User: Which surface of dynactin subunit 5 from Fistulifera solaris does this nanobody cover?

Target, possibly a single domain: MTENDETNDETNDYIVTTTSHCYISRRATLANAAQMELKGRSVIQEGVQLHATRIGRFTHIQSHTTIQAPTAGETLIPVTIGSHTWMGGHVQSHAAAIGSCCHIGDHVRLGERVILKDAVIIAPHVHIPADTVIPPFTYVSANGNWKELPPAILVELQEQCQNYYYHEFRAHKESI

Starting nanobody: EVQLVESGGGLVQAGGSLRLSCVASGITLGNFLAAWYRQPPGNERDWVATILGSFTIYADSVKGRFTVSRDNAKNTLYLQMNSLEPEDTATYYCWDGRHSIWGQGTLVTVSS

Computed backbone of the complex, before any changes:
Amino acid sequence: MTENDETNDETNDYIVTTTSHCYISRRATLANAAQMELKGRSVIQEGVQLHATRIGRFTHIQSHTTIQAPTAGETLIPVTIGSHTWMGGHVQSHAAAIGSCCHIGDHVRLGERVILKDAVIIAPHVHIPADTVIPPFTYVSANGNWKELPPAILVELQEQCQNYYYHEFRAHKESI
Amino acid sequence: EVQLVESGGGLVQAGGSLRLSCVASGITLGNFLAAWYRQPPGNERDWVATILGSFTIYADSVKGRFTVSRDNAKNTLYLQMNSLEPEDTATYYCWDGRHSIWGQGTLVTVSS
Repeated sequence: MTENDETNDETNDYIVTTTSHCYISRRATLANAAQMELKGRSVIQEGVQLHATRIGRFTHIQSHTTIQAPTAGETLIPVTIGSHTWMGGHVQSHAAAIGSCCHIGDHVRLGERVILKDAVIIAPHVHIPADTVIPPFTYVSANGNWKELPPAILVELQEQCQNYYYHEFRAHKESI
Repeated sequence: EVQLVESGGGLVQAGGSLRLSCVASGITLGNFLAAWYRQPPGNERDWVATILGSFTIYADSVKGRFTVSRDNAKNTLYLQMNSLEPEDTATYYCWDGRHSIWGQGTLVTVSS
């Protein structure tokens, strides 16, 4: 076995969309394909389970996160996730919507019909109860306190996701 | 291997100062979201401060006394702790949001 085989194995771990340049782990599960949309330059890691989810640009979902739309009787309403949003690993979400420029920490649980507006940062291991609406520019700490974020945080949140895509994820793939 | 290693803890008198360091190896911290937490003896782990790029956010109990910063050239996060109080006694941990990893912790003891 050559080093080229090991490199190809790492490269072959992802499906690459030709027009939108998203990377989707072959070990991720995307259900209800007719209601799935990825706008571009997003990375979906191994073990992720997406159910009827529409995702903006530069949105990255880390390993073993599950996103399920809340049930409205027998009707499945697609979940929307904005652009430049970081979803940590091992997140369990039943949120109805997650905004743009968010950072969801690892092991966060989002209850049924939760709505996260734009520029929301949630610390790891936080529980957001069902039917909670988190307003834009809010930091939710592990202590349960909500703090206001300055509007300029948007640039940092956008850059976090763009730098990950171009300068960490793709740079690692190209160095192989 | 990916690691965060905290250092700089120790025994200090009330009113004193300490600077904690968190050195990352195997990854580049960059401008990604990172935080400091602490666990007082016999208590739950509490959030202390968060940094993202140039922005910082502090728990109310430490605001004005603690400052989080980073040095990308040294791949290190810092927590400058001033005007220390006995209630600040805890094991302090750093956390990296991209990889969801924690350091081993460094003990700070503030005596009266």

Model: It covers strands bearing the target's W86, H103, I121 and Y139, neighbouring loops, and a helical stretch including I153, E156 and Q160. Numbering is sequential along each chain, with no antibody scheme. Every structure and outcome here is computed rather than measured.

User: The starting nanobody is the current lead. What do L52S in CDR2 and S100F in CDR3 do?

Model: Predicted binding is much weaker. L52 rests against the target's I153, E156 and L157, while S100 hydrogen-bonds to its D106. The mutant has no reliable pose, and either lost interaction could be responsible.

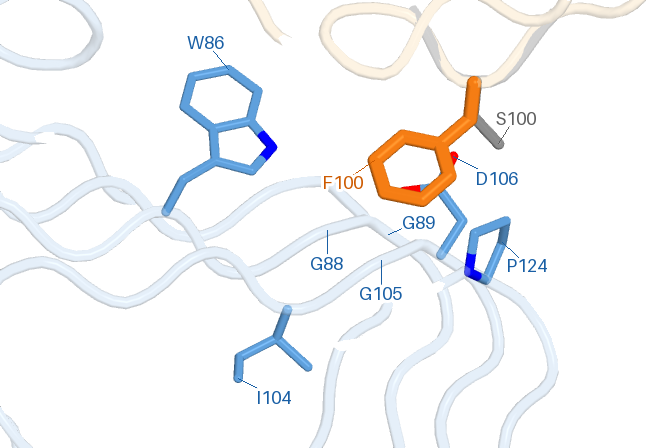
S100F overlaid on the earlier pose near W86, D106 and P124, with the old side chain gray, the new one orange and target residues blue. Only one of the repeated predictions is pictured each time, with dashes for its possible hydrogen bonds; a bond that most other predictions lack is treated as absent in the text.

User: What about I57F in CDR2?

Model: Predicted binding is essentially unchanged. The ring keeps the target's L149 and trades Y139 for I153, while the nanobody's Y37 gains P124. These exchanges may balance out. The current lead stays.

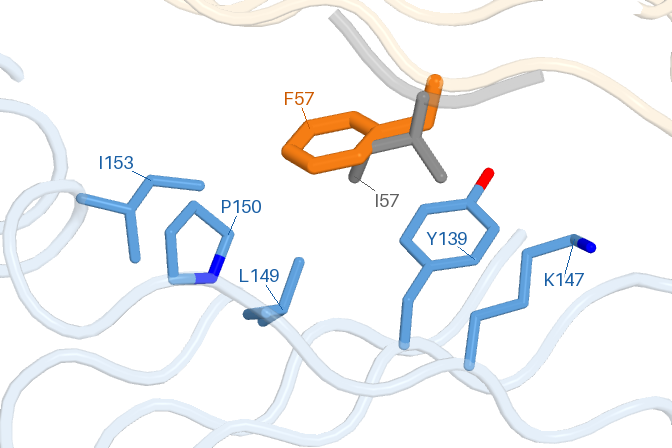
I57F beside target Y139, L149 and I153.

User: And G97L in CDR3?

Model: It is expected to hurt badly. G97 only grazes the target's W86 and H103, and with leucine no dependable pose emerges. There may be too little room for a bulky side chain.

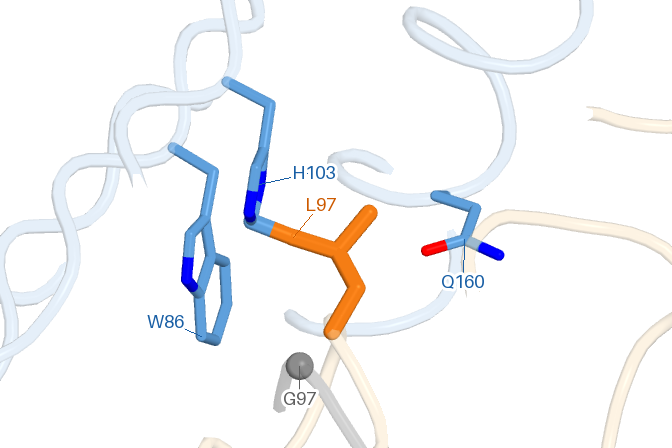
G97L near target W86, H103 and Q160.

User: How does G53S in CDR2 fare with G97S?

Model: The pair weakens predicted binding. Both glycines make little contact, whereas S53 hydrogen-bonds to the target's E156 and S97 to H103. However, the nanobody's F32 loses H103 and picks up Y164, which may offset the new bonds.

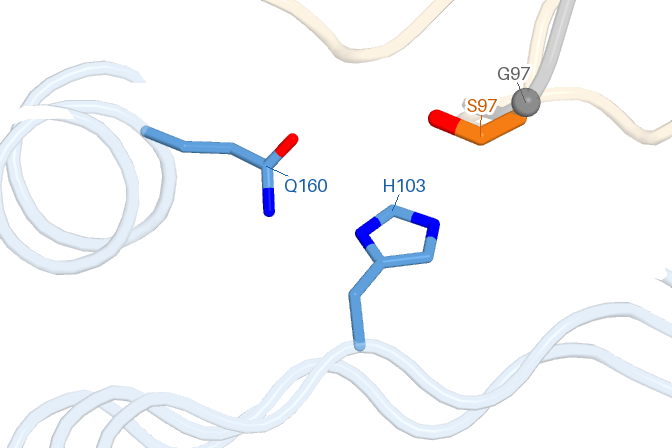
G97S near target H103 and Q160.

User: What does F32L do in CDR1?

Model: This mutation alone makes predicted binding far weaker. F32 lies against the target's W86, H103 and Q160, but leucine holds no lasting contact. Neighbouring L33 also loses its backbone hydrogen bond to Q160, suggesting that the broad ring helps seat the loop.

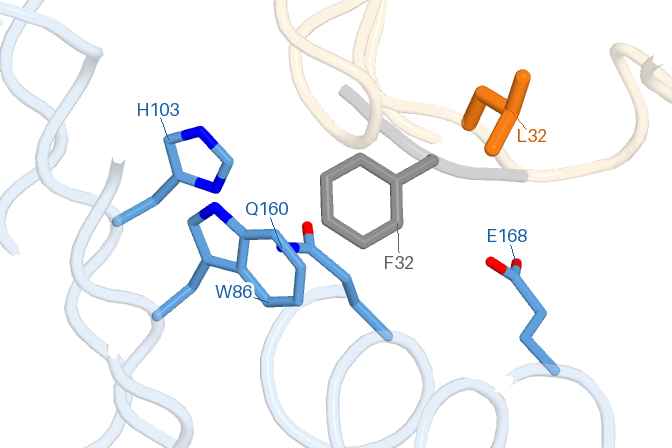
F32L among target W86, H103 and Q160.

User: And F32S with G53L?

Model: Together they are expected to hurt greatly. S32 gives up the ring's contacts, and L33 again loses its bond to the target's Q160. L53 reaches E156 and Q160, but the nanobody's L52 leaves I153. Given F32L, losing the ring is a plausible cause.

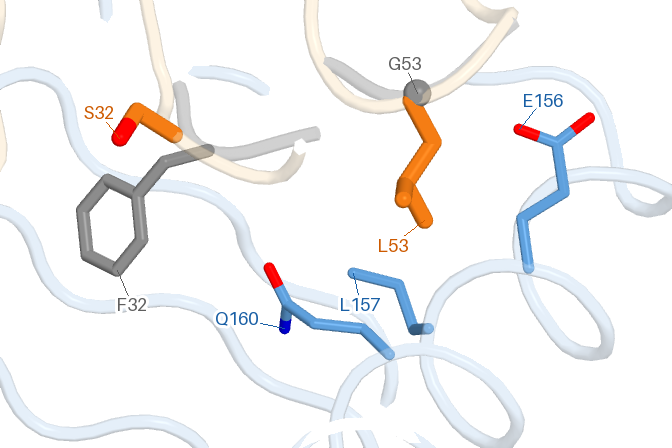
F32S and G53L near target E156, L157 and Q160, with the old binder overlaid on the new pose.

User: What happens with L33E and A34K in CDR1, plus L52F?

Model: Predicted binding is weaker. E33 loses leucine's packing against the target's H103 and I121 and the backbone bond to Q160. Position 34 makes no stable contact either way. F52 gains H103, I121 and Q160 but leaves E156. A charge beside nonpolar I121 may be costly, though no mutation is isolated.

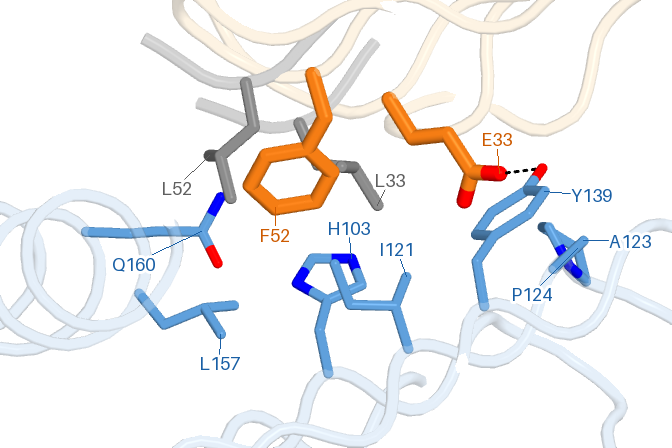
L52F and L33E near target H103, I121, L157 and Q160.

User: How about L33N with the CDR2 mutations T50I and I57L?

Model: This mutant has much weaker predicted binding. N33 merely brushes the target, I50 lacks threonine's hydroxyl for bonding to the target's Y139, and L57 loses L149. The pose shifts, taking the nanobody's W47 off Y139 and F32 off W86, so the damage seems widely spread.

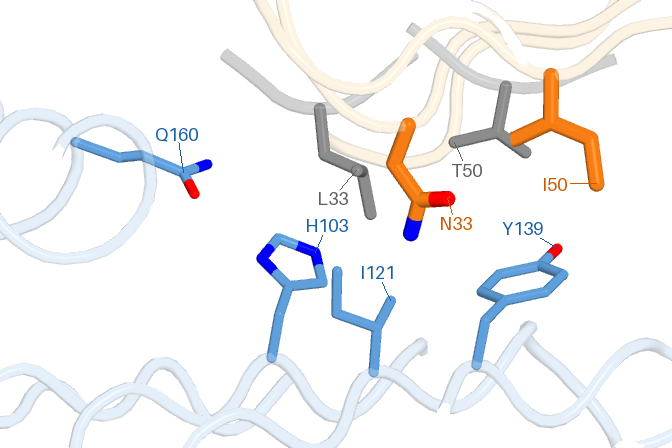
L33N and T50I near target H103, I121 and Y139.

User: What about G53L with Y58L, both in CDR2?

Model: They are expected to hurt. L53 gains contact with the target's E156, though leucine cannot complement its charge, and position 58 still only skims K147. The nanobody's F32 loses H103, but the contacts offer no clear cause.

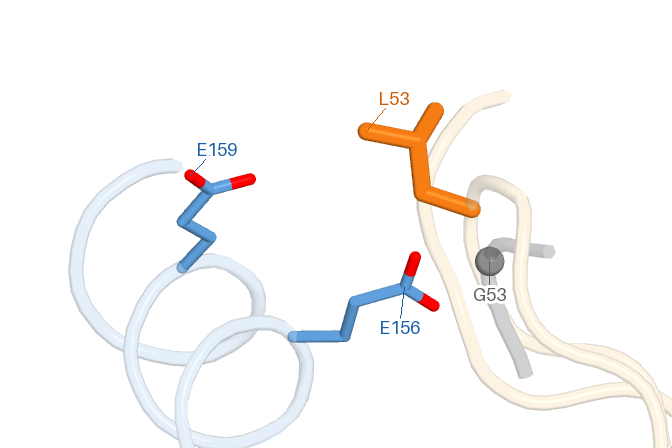
G53L beside target E156 and E159.

User: And F32Y, L33Y and I57M?

Model: Predicted binding becomes far weaker. Y32 moves from phenylalanine's partners to the target's N163, Y33 retains only H103, and M57 only Y139. The nanobody's W47 also loses K147, and L52 loses E156. The larger CDR1 side chains may fit poorly.

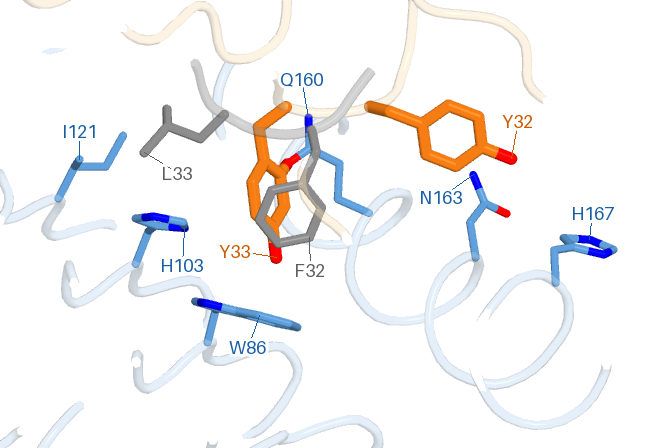
L33Y and F32Y near target W86, H103, Q160 and N163.

User: What does I57M do by itself?

Model: It weakens predicted binding. Methionine keeps the target's L149 but loses Y139. Phenylalanine at this position loses Y139 too, yet gains I153, so the missing compensation may explain the difference.

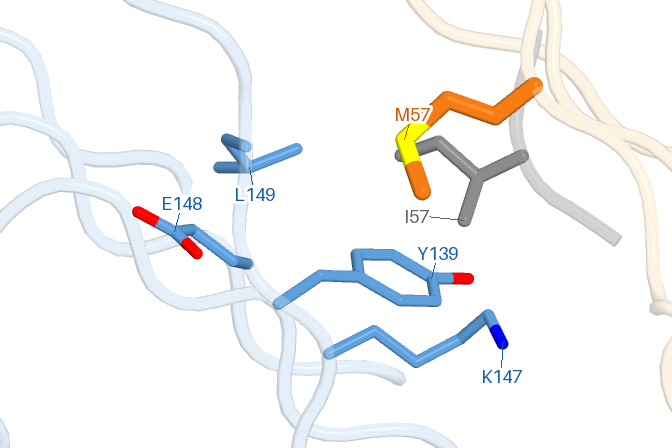
I57M beside target Y139 and L149.

User: What about F55Q and Y58D in CDR2, with S100Y?

Model: Predicted binding is stronger, and this mutant becomes the current lead. Q55 keeps the target's P150, A152 and I153 but leaves E156. D58 turns a faint contact with K147 into a backbone hydrogen bond, placing an acid near that lysine. Y100 gives up serine's bond to D106 but spreads across G88, G89 and D106. The nanobody's I57 loses Y139. Any of the three mutations could contribute.

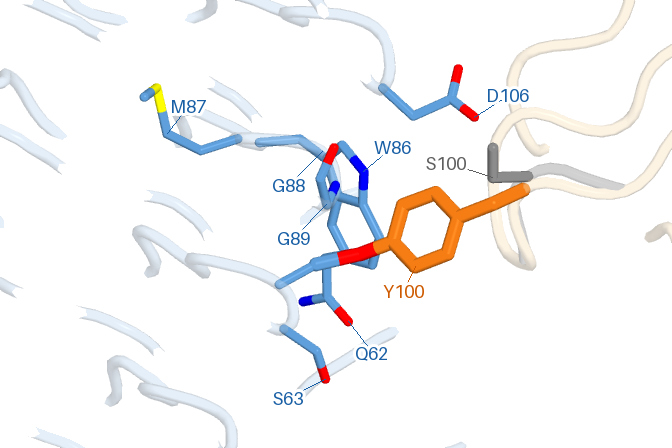
S100Y near target G88, G89 and D106.

User: How do G53R and G97A fare on that background?

Model: They are expected to help, and both join the current lead. Where glycine hardly touches, R53 forms salt bridges with the target's E156 and E159 and a backbone hydrogen bond to E156. The nanobody's Q55 also bonds to E156, and I57 regains Y139. A97 loses the backbone bond glycine makes to W86 in the previous lead and just grazes H103. Charge pairing is a likely explanation, although arginine is not tested alone.

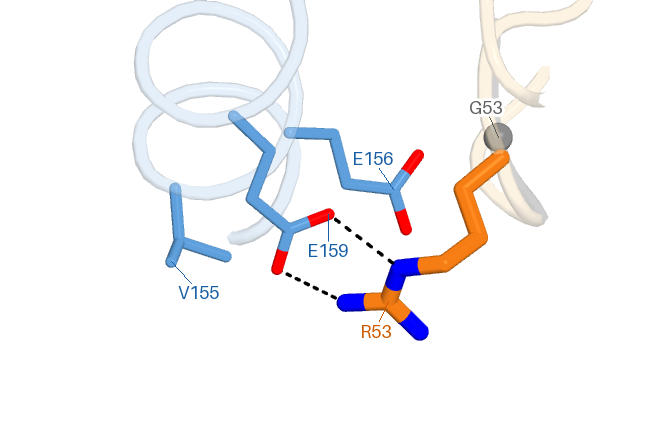
G53R beside target E156 and E159.

User: And S54R in CDR2, with I57L and W95L in CDR3?

Model: Predicted binding is far weaker. R54 keeps the backbone bond to the target's E156 but loses serine's additional one. L57 trades K147 for P150, and L95 loses tryptophan's contact with P124. CDR1 loosens too, with F32 leaving W86 and L33 losing its bond to Q160. No single cause stands out.

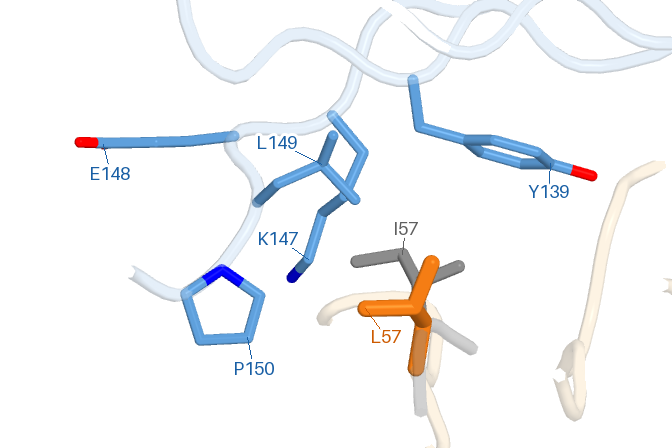
I57L among target Y139, K147, L149 and P150.

User: What follows from T50R and I57G?

Model: The pair is expected to hurt severely. T50 hydrogen-bonds to the target's Y139, and I57 lies against Y139, K147 and L149. The mutant cannot be placed reliably, perhaps because arginine crowds the tyrosine while glycine removes nonpolar packing.

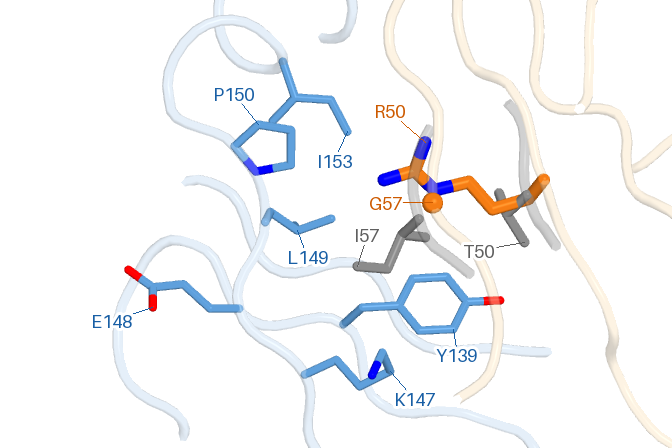
T50R and I57G overlaid on the earlier pose near target Y139, K147 and L149.

User: How about L33H, I57D and Y100I?

Model: Much weaker binding is predicted, with no trustworthy pose. L33 and I57 normally meet the target's I121 and L149, which probably suit polar replacements poorly. Isoleucine also cannot make the hydrogen bond that Y100 forms with the target's H125 in the current lead.

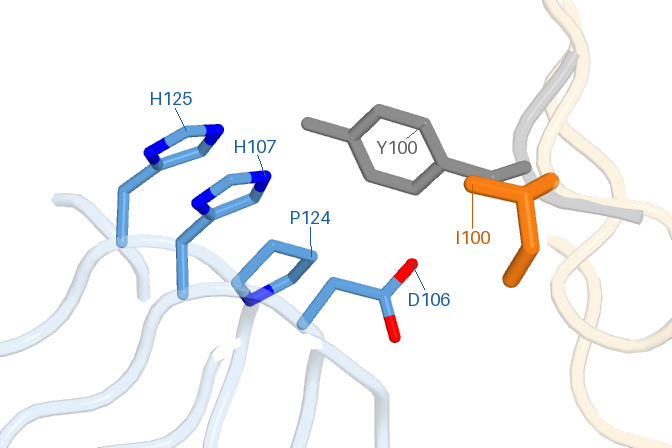
Y100I overlaid on the earlier pose near target D106, P124 and H125.

User: What does Q55F, a return to the starting residue, do?

Model: It is expected to hurt. Phenylalanine touches the same target residues, P150, A152, I153 and E156, but the backbone bond to E156 disappears. The nanobody's Y100 also loses P124 and H125. Glutamine may hold this loop in a better position against the helix.

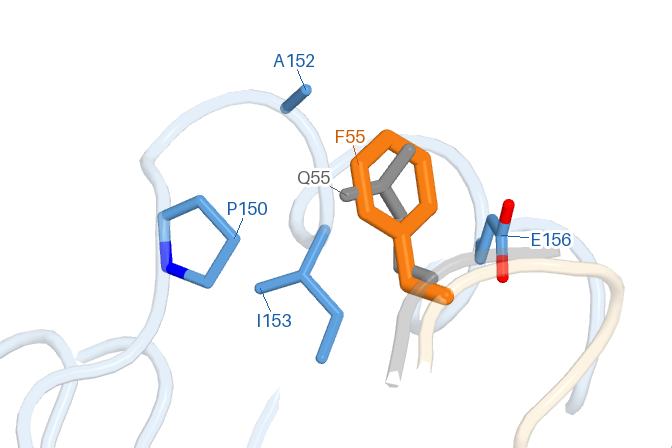
Q55F against target P150, A152, I153 and E156.

User: And W95Y?

Model: Predicted binding is stronger, making this the current lead. Tyrosine preserves the ring contact with the target's P124 and adds a hydrogen bond to D106, a plausible source of the gain. The nanobody's Y100 shifts from P124 and H125 to G89.

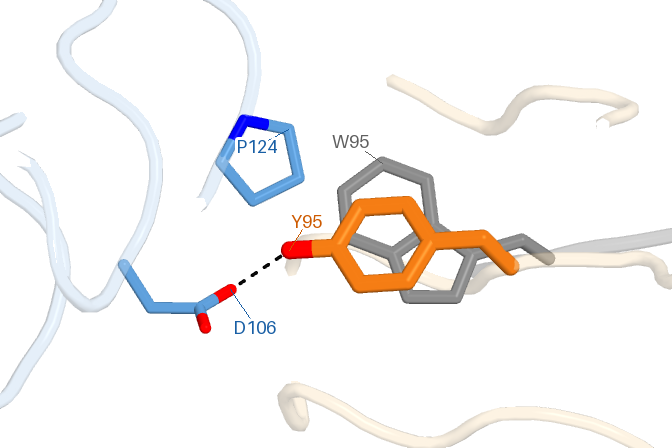
W95Y beside target D106 and P124.

User: Which design is best overall?

Model: The one carrying G53R, F55Q, Y58D, W95Y, G97A and S100Y. Its predicted binding is far stronger than at the start, and its interface is modelled with confidence.

Final nanobody: EVQLVESGGGLVQAGGSLRLSCVASGITLGNFLAAWYRQPPGNERDWVATILRSQTIDADSVKGRFTVSRDNAKNTLYLQMNSLEPEDTATYYCYDARHYIWGQGTLVTVSS

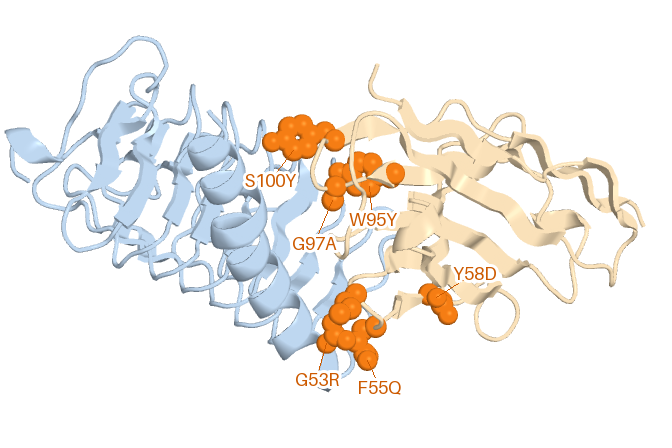
The final complex, with the target pale blue, the binder pale orange and side chains differing from the start as orange spheres.

User: So what does this target want from a binder?

Model: The predictions favor nonpolar anchors surrounded by matched polar groups. The nanobody's F32 covers the target's W86 and H103, L33 meets I121, and L52 meets I153 and L157. Position 57 suits isoleucine, or phenylalanine in the starting background, against L149. W47 and the small hydroxyl-bearing T50 hydrogen-bond to the target's Y139.

Along the acidic helix face, they favor R53 pairing with the target's E156 and E159, supported by hydrogen bonds from S54 and Q55. Acidic D58 and D60 sit by the target's K147, R98 pairs with E168, and tyrosines at 95 and 100 engage the surface around D106. W47, D60 and R98 are never varied, so their value is inferred from contacts alone.

The clearest changes to avoid are leucine at 32 or 97, methionine at 57 and a return to phenylalanine at 55, each expected to hurt on its own. Polar replacements at 33, 52 and 57 also look unfavorable, though that evidence comes only from combined mutations.